# Substitutions in a nanobody against a PqqD family protein

## The starting design

The starting design is a 125-residue nanobody (VHH) modelled against a PqqD family protein from Sphingomonadales.

Target sequence: MKLEIESTVSHDDAVIFSDLDNNIVMMNVENGEYYDFDEIASYIWRKLDEPIIIKQLCADLCDAFTVDAATCQADTLEFLDDLLGRKLIVTH

Starting nanobody: QVQLVESGGGLVQTGGSLRLSCAASGRTEDLYDMGWFRQAPGKEREFVSSINLPFGAKFYANSVKGRFTISRDNAKNTVYLQMNSLKAEDTAVYYCAATEDTDDPFDDPENIEYWGQGTQVTVSS

Computed backbone of the complex, before any changes:
């Protein structure tokens, strides 16, 4: 399923994760895989604590990390599509 | 086209360490994910680890948790797999993998667009 810039997303309630200062770590309970998010990925994950429109998430990310807006939007959409496919996030 | 070249495989004793490298070349600007699979004789190719190149989200199979660490260089076209505390069951051919498409999870080999030729890792006692 492809997300669009106007889509609203948040964490899947079933995901178990720990916030370890600068890194988010989590375990996928279905397959036992272990995830460890670096600074930028962790920032995105924390923004999903509440439902957020992807356009707003991209704006927040560009503001926080001084990245080109068009590249930021494309990369963010692809990253969120990956998280959606892993059932880590949901759409509203 | 993207070309992937692995290096760093070899023979190592149980408990030892190796570091694998994978250099991507060609049209690499559209790659979003890179990672590693492995295949032991008589078994299916299985997911080991991957990294989202722009944002550094790292994903690991349960079997390598706490022992392997994936990383990437600043240019985001070379990835590394640091393998510590190696066990006999880690013996396999390790394949670099990459994809531009994130519609499906990286952890299924059917979803991988680009493969390296593989590098042998052998762990002996």
């Amino acid at each position: 399923m492809k997300l669009e810039i106007e889509s609203t997303v948040s964490h899947d309630d079933a995901v178990i994760f720990s916030d370890l200062d600068n890194n988010i770590v989590m375990m996928n309970v279905e397959n036992g895989e272990y995830y460890d998010f670096d600074e930028i990925a962790s920032y995105i994950w924390r923004k999903l604590d509440e439902p957020i429109i992807i356009k707003q998430l991209c704006a927040d990310l560009c503001d926080a990390f001084t990245v080109d807006a068009a590249t930021c939007q494309a990369d963010t959409l692809e990253f969120l599509d990956d998280l959606l496919g892993r059932k880590l996030i949901v759409t509203h | 086209q993207v070309q992937l070249v692995e290096s760093g495989g070899g023979l190592v004793q149980t408990g030892g360490s190796l570091r694998l490298s994978c250099a991507a070349s060609g049209r690499t600007e559209d790659l979003y994910d890179m990672g590693w699979f492995r295949q032991a004789p008589g078994k299916e190719r299985e997911f080991v680890s991957s990294i989202n190149l722009p944002f550094g989200a790292k994903f690991y199979a349960n079997s390598v948790k706490g022992r392997f660490t994936i990383s990437r260089d600043n240019a985001k076209n070379t990835v590394y797999l640091q393998m510590n505390s190696l066990k006999a069951e880690d013996t396999a051919v390790y394949y670099c993998a990459a994809t531009e498409d994130t519609d499906d999870p990286f952890d299924d080999p059917e979803n991988i667009e680009y493969w390296g030729q593989g590098t042998q890792v052998t762990v002996s006692s």

Every structure here, and every gain, loss or neutral effect, is a computational estimate rather than a measurement. Numbering runs sequentially along each chain, without an antibody scheme, and residues belong to the binder unless marked as the target's.

CDR2 places F55 among target helix residues I40, A41, I44, L61, D75, T76 and F79. K58 and Y60 form backbone hydrogen bonds with target strand residues D36 and Y34. An acidic CDR3 lies near target E33, E78, D81 and D82. Each variant is built on and compared with the reference, the best design so far.

## Variant 1: P54V

P54 in CDR2 rests against target D75. With P54V, predicted binding comes out weaker than for the reference, so proline stays.

Valine still touches target D75, but F55 and G56 lose their backbone hydrogen bonds to target A41 and D38, and Y32 shifts toward target D82. The proline ring may help set the loop's shape.

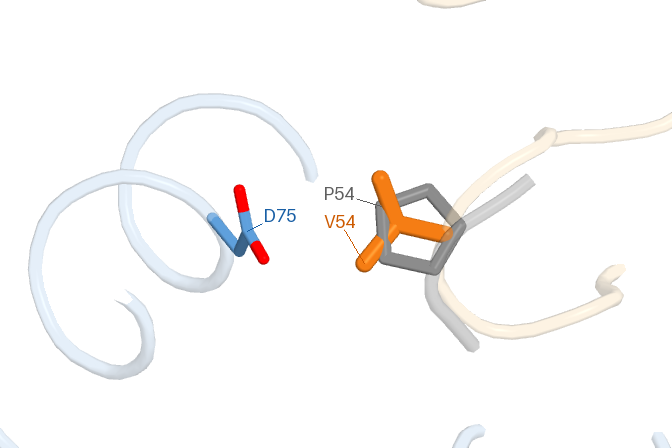
P54V beside target D75, with the old side chain in gray, the new one in orange and the target in blue. Only one of the repeated predictions is pictured each time, with dashes for its possible hydrogen bonds; only those that persist from model to model count as bonds in the text.

## Variant 2: G56N

G56 in CDR2 makes a backbone hydrogen bond with target D38. With G56N, the nanobody ends up binding better in the model, and this becomes the reference.

Asparagine only grazes target D36 and D38. The glycine's bond disappears, as do the F55 bond to target A41 and the R72 salt bridge to target D38. These contacts do not explain the gain.

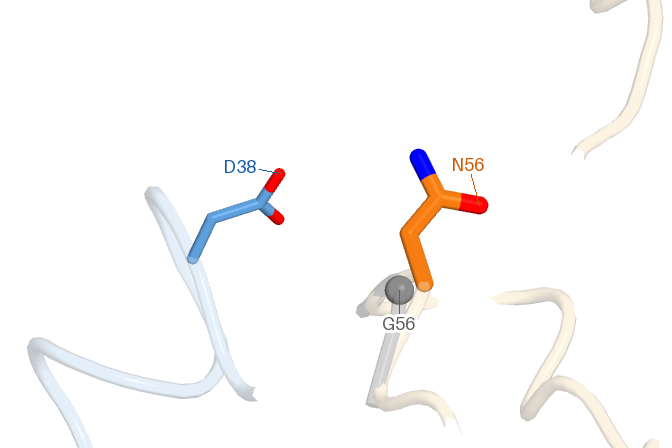
G56N beside target D38.

## Variant 3: D107T

D107 in CDR3 lies against target E33, although both are negative. The D107T variant is dropped, as it is predicted to bind worse.

Threonine hardly reaches target E33 or R86, and framework F47 also loses contact with that glutamate. The lost packing may outweigh any relief from repulsion.

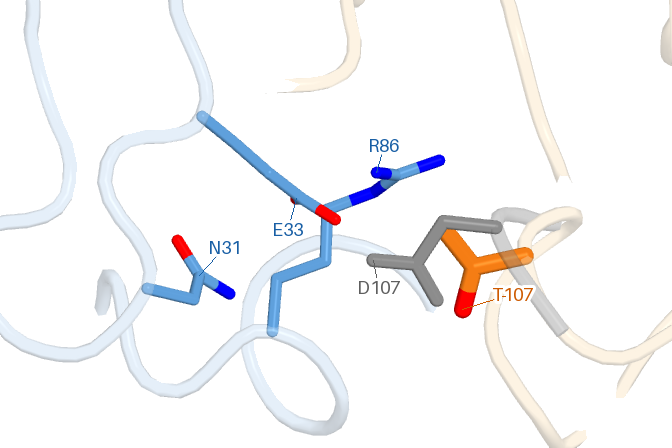
D107T with target N31, E33 and R86.

## Variant 4: Y32F

Y32 in CDR1 leans on target D75 and E78. For Y32F, computed binding is essentially unchanged, and tyrosine is retained.

Phenylalanine contacts target E78 and F79, suggesting that the ring serves about equally well without its hydroxyl in this setting.

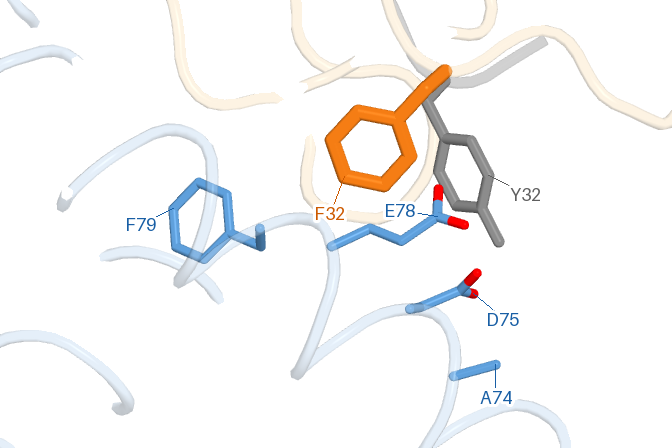
Y32F with target A74, D75, E78 and F79.

## Variant 5: N52T/D104G

N52 in CDR2 touches target F79, while D104 in CDR3 has no lasting target contact. With N52T/D104G, predicted binding comes out stronger, and both substitutions enter the reference.

T52 only brushes target F79 and D82, and G104 stays clear. Y32 gains packing and a hydrogen bond with target D82, while T102 stops hydrogen bonding to target E78 and D103 no longer sits near target D81. Less negative charge near an acidic helix could help, but neither substitution is tested alone.

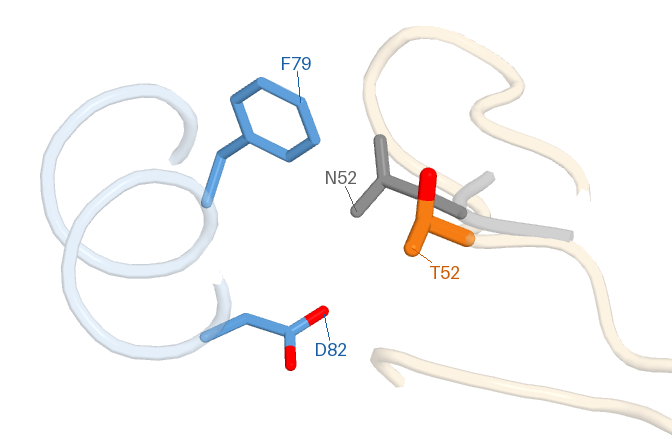
N52T with target F79 and D82.

## Variant 6: N56F/P105R

N56 in CDR2 skims target D36 and D38, and P105 in CDR3 skims target G85 and R86. As for N56F/P105R, the nanobody ends up binding far worse in the prediction, and the pair is discarded.

F56 remains marginal. R105 forms a salt bridge with target E33 but approaches the positive target R86. That repulsion, a looser loop or an exposed phenyl ring could each contribute.

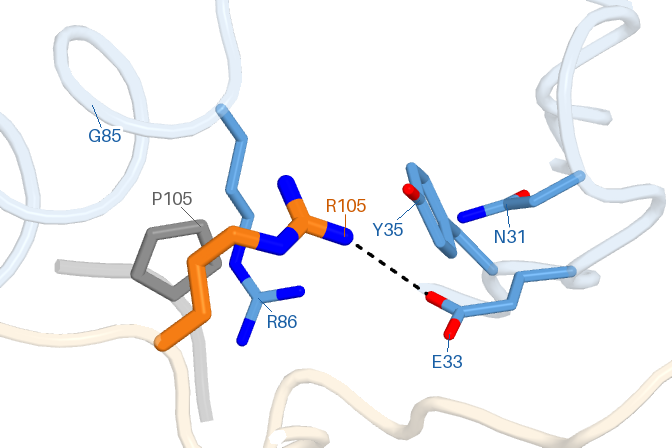
P105R with target E33, G85, R86 and nearby residues.

## Variant 7: F106Y

F106 in CDR3 makes only glancing contact with target R86. The F106Y variant brings no clear predicted gain or loss, so the reference stands.

Tyrosine settles against target D82, a contact that apparently adds little.

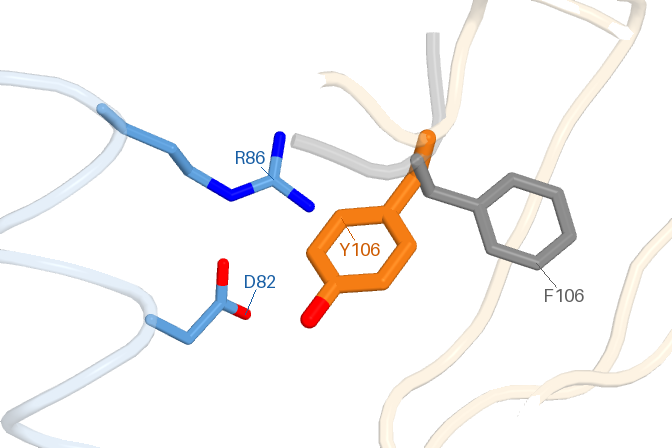
F106Y with target D82 and R86.

## Variant 8: A57W/P105W

A57 in CDR2 nestles against target F37 and F79, while P105 lightly touches target G85 and R86. For A57W/P105W, modelled binding deteriorates sharply, and neither is kept.

The nanobody cannot be placed reliably on the target, so its new contacts are unknown. Tryptophan plausibly overfills the space that alanine occupies, though P105W may also be responsible.

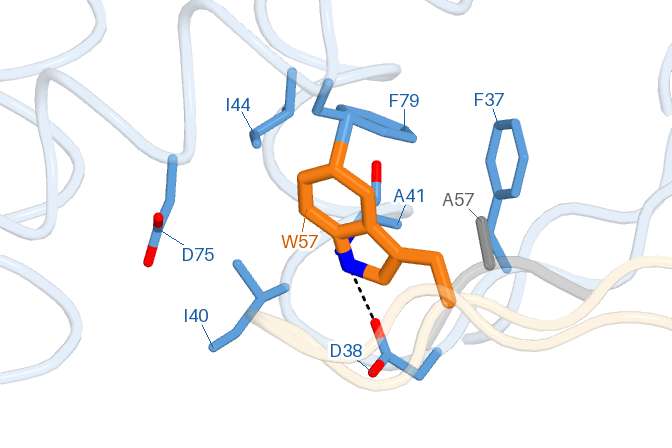
A57W with target F37, F79 and surrounding residues.

## Variant 9: F55Y/F59Y

In CDR2, F55 occupies the largely hydrophobic pocket among the target helices, and F59 lies on target Y35, F37 and R86. With F55Y/F59Y, predicted binding comes out far weaker, so both phenylalanines stay.

Y55 hydrogen bonds to target T76 but loses target L61. Y59 loses target F37 and bonds to target D82, which gives up its bond to Y32. The new bonds may not repay the cost of burying hydroxyls and disturbing the packing, although each site's share is unknown.

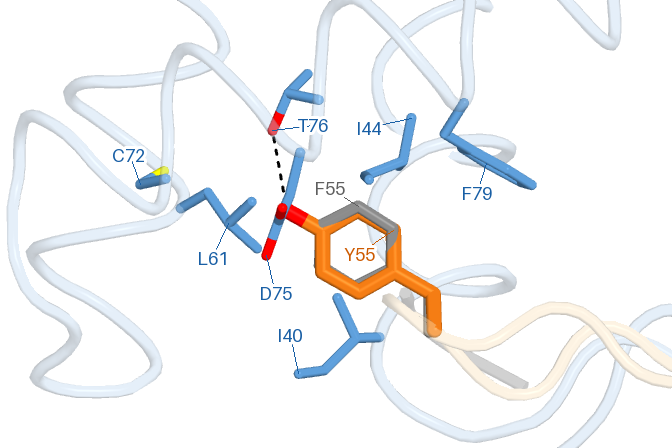
F55Y among target I40, I44, L61, T76, F79 and their neighbors.

## Variant 10: D30S/D33A/T102G

In CDR1, D30 has no persistent target contact and D33 sits near the like-charged target D82. T102 in CDR3 hydrogen bonds to target K2 and touches target D81 and D82. With D30S/D33A/T102G, the nanobody ends up binding better in the model, and all three are carried forward.

S30 and A33 make no steady contact. The G102 backbone hydrogen bonds to target E78 and to the backbone of target D82, although D101 and D103 now lie near target acids. Removing CDR1 carboxylates probably eases repulsion, and glycine may let CDR3 approach the helix, but these contributions cannot be separated.

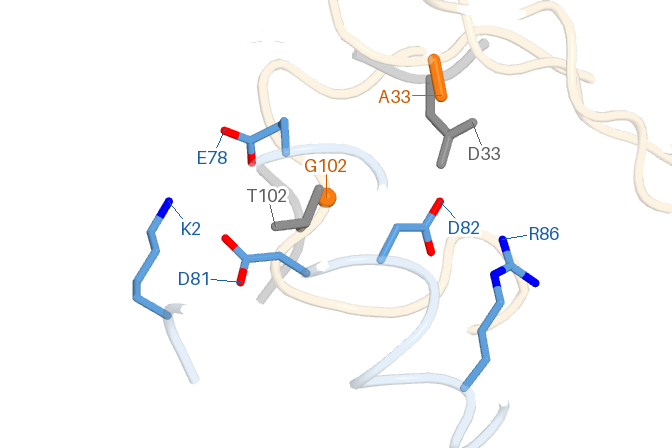
T102G and D33A with target K2, E78, D81, D82 and R86.

## Variant 11: P54I/F59Q

P54 meets target D75, and F59 covers target Y35, F37 and R86. The P54I/F59Q variant is dropped, with weaker binding expected.

I54 keeps the proline's contact. Q59 hydrogen bonds to target E33, Y35 and R86 but leaves target F37, and K58 loses the salt bridge to target D38 that it has in the reference. Polar bonds may be a poor exchange for aromatic packing, though replacing proline could itself account for the decline.

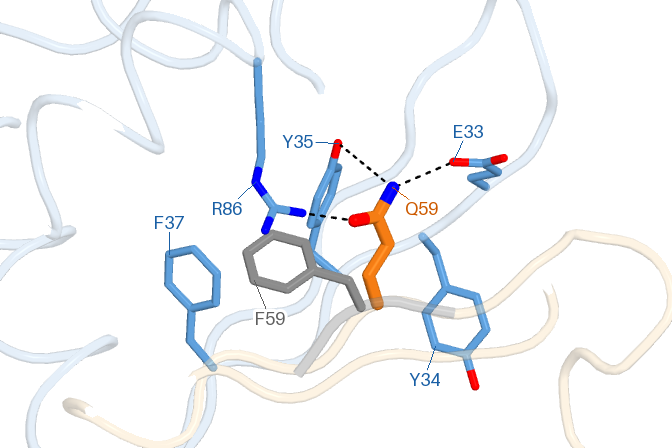
F59Q with target E33, Y34, Y35, F37 and R86.

## Variant 12: P54Y

P54, against target D75, is here replaced on its own. For P54Y, computed binding deteriorates relative to the reference, which is kept.

Tyrosine reaches target D75 and E78, and K58, D101 and P105 gain packing elsewhere. As with valine, the result suggests that proline's backbone constraint matters more than side-chain contact.

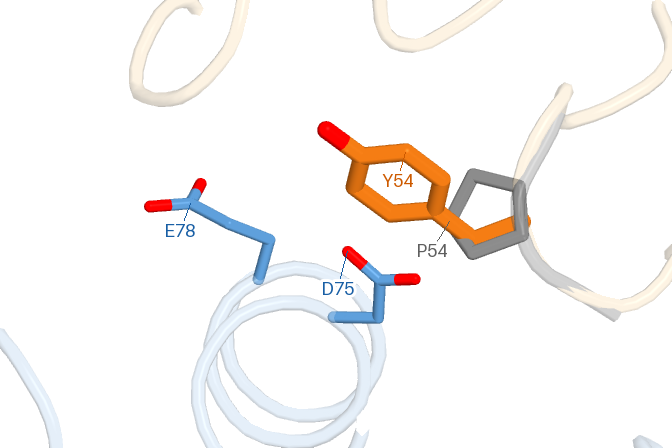
P54Y with target D75 and E78.

## Variant 13: D101R/D103G

In CDR3, D101 is close to target E78, and D103 to target E78 and D81. With D101R/D103G, predicted binding comes out about equal to the reference, and the pair is not adopted.

R101 forms a salt bridge with target D75 and rests on target E78, which G103 scarcely reaches. The charges match better, but solvent exposure or added flexibility may offset the benefit.

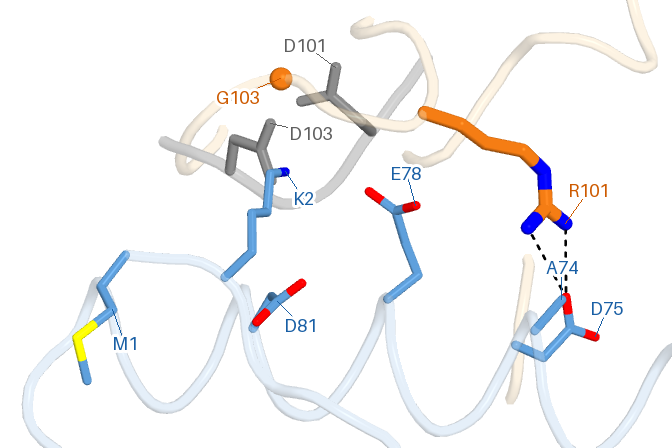
D101R and D103G with target K2, D75, E78, D81 and nearby residues.

## Variant 14: F59H/F106W

F59 sits on target Y35, F37 and R86, while F106 just reaches that arginine. As for F59H/F106W, the nanobody ends up with poorer modelled binding, and both are set aside.

H59 hydrogen bonds to target E33 and keeps target Y35, but loses target F37 and R86. W106 stays peripheral. The K58 salt bridge and the G102 bond to target E78 also go. A smaller, more polar ring may cover this patch less well, though its effect is not isolated.

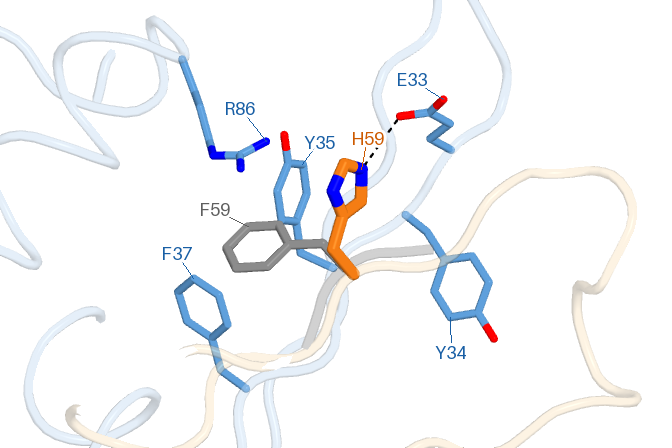
F59H with target E33, Y34, Y35, F37 and R86.

## Variant 15: S50G/D101E

S50 in CDR2 grazes target R86, and D101 lies near target E78. The S50G/D101E variant is predicted to bind worse and is dropped.

G50 has no stable contact, E101 only brushes target E78, and the K58 salt bridge is lost. Glycine might loosen the support for CDR2, but the contacts leave the cause uncertain.

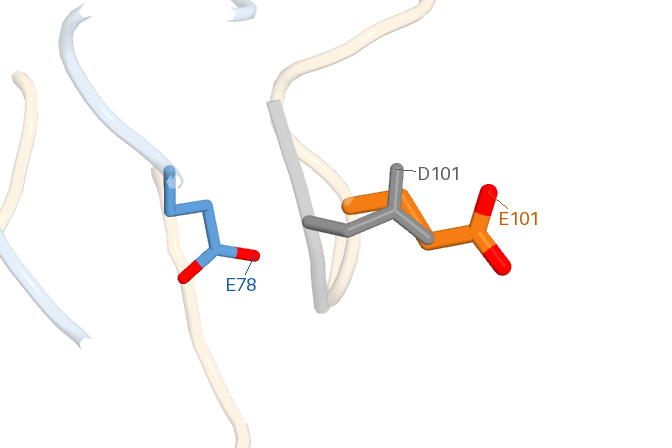
D101E beside target E78.

## Variant 16: P54G/D103E/D107E

P54 touches target D75, D103 is near target E78 and D81, and D107 lies against target E33. For P54G/D103E/D107E, predicted binding deteriorates greatly, and the reference is unchanged.

G54 loses contact with the target. E103 and E107 form salt bridges with target K2 and R86, respectively, yet remain near target acids. F47 leaves target E33, and the K58 salt bridge breaks. A more flexible CDR2 and disturbed packing may outweigh the new ion pairs.

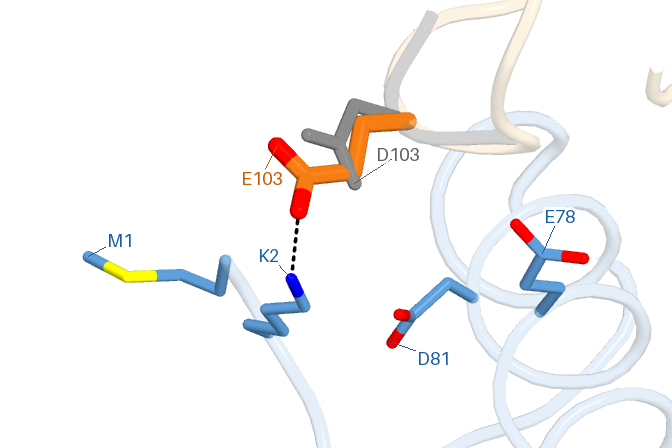
D103E with target M1, K2, E78 and D81.

## Variant 17: D103V/D107Q

D103 faces like charges at target E78 and D81, as D107 does at target E33. With D103V/D107Q, computed binding comes out far weaker, so both aspartates stay.

V103 makes no lasting contact, while Q107 hydrogen bonds to target E33 and R86. G102 loses its bond to target E78. F47 separates from target E33, as it does with every replacement of D107, hinting that aspartate supports the local arrangement. Valine may share the blame.

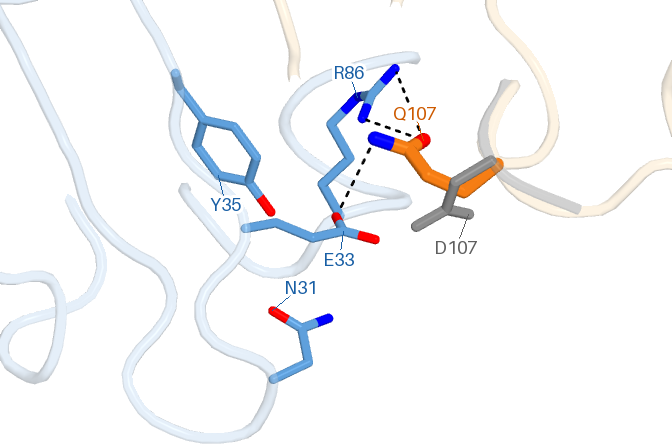
D107Q with target N31, E33, Y35 and R86.

## The final design

The best design overall is variant 10, carrying D30S/D33A/N52T/G56N/T102G/D104G. It is predicted to bind far better than the start, and its interface is modelled with confidence.

Final nanobody: QVQLVESGGGLVQTGGSLRLSCAASGRTESLYAMGWFRQAPGKEREFVSSITLPFNAKFYANSVKGRFTISRDNAKNTVYLQMNSLKAEDTAVYYCAATEDGDGPFDDPENIEYWGQGTQVTVSS

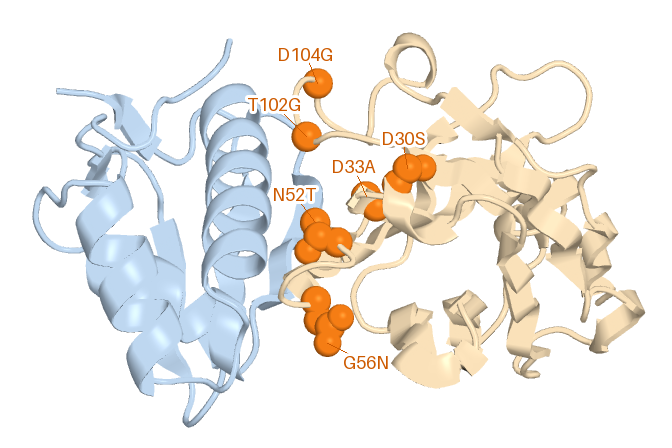
The final complex, with the target in pale blue, the binder in pale orange and side chains that differ from the start as orange spheres.

## What this target wants from a binder

The predictions favor a hydrophobic CDR2 core: phenylalanine at 55 in the pocket among the target helices, a small residue at 57 against target F37 and F79, and phenylalanine at 59 over target Y35, F37 and R86. Proline is preferred at 54. The K58 and Y60 backbones pair with the target strand, and the lysine adds a salt bridge to target D38. Asparagine is favored over glycine at 56, for reasons the contacts do not reveal.

Near the acidic helix bearing target E78, D81 and D82, the predictions favor less negative charge and a glycine at 102 that bonds through its backbone, though this evidence comes from grouped substitutions. Removing acids does not always help: D107 fares better than threonine despite lying beside target E33, and D101R/D103G is neutral. Positions 32 and 106 tolerate either phenylalanine or tyrosine where tested.

The predictions argue against replacing P54 or D107, and against the combinations that put polar groups at 55 and 59 or bulky residues at 56, 57 and 105. In these variants, extra hydrogen bonds and salt bridges repeatedly fail to improve predicted binding when existing packing is lost.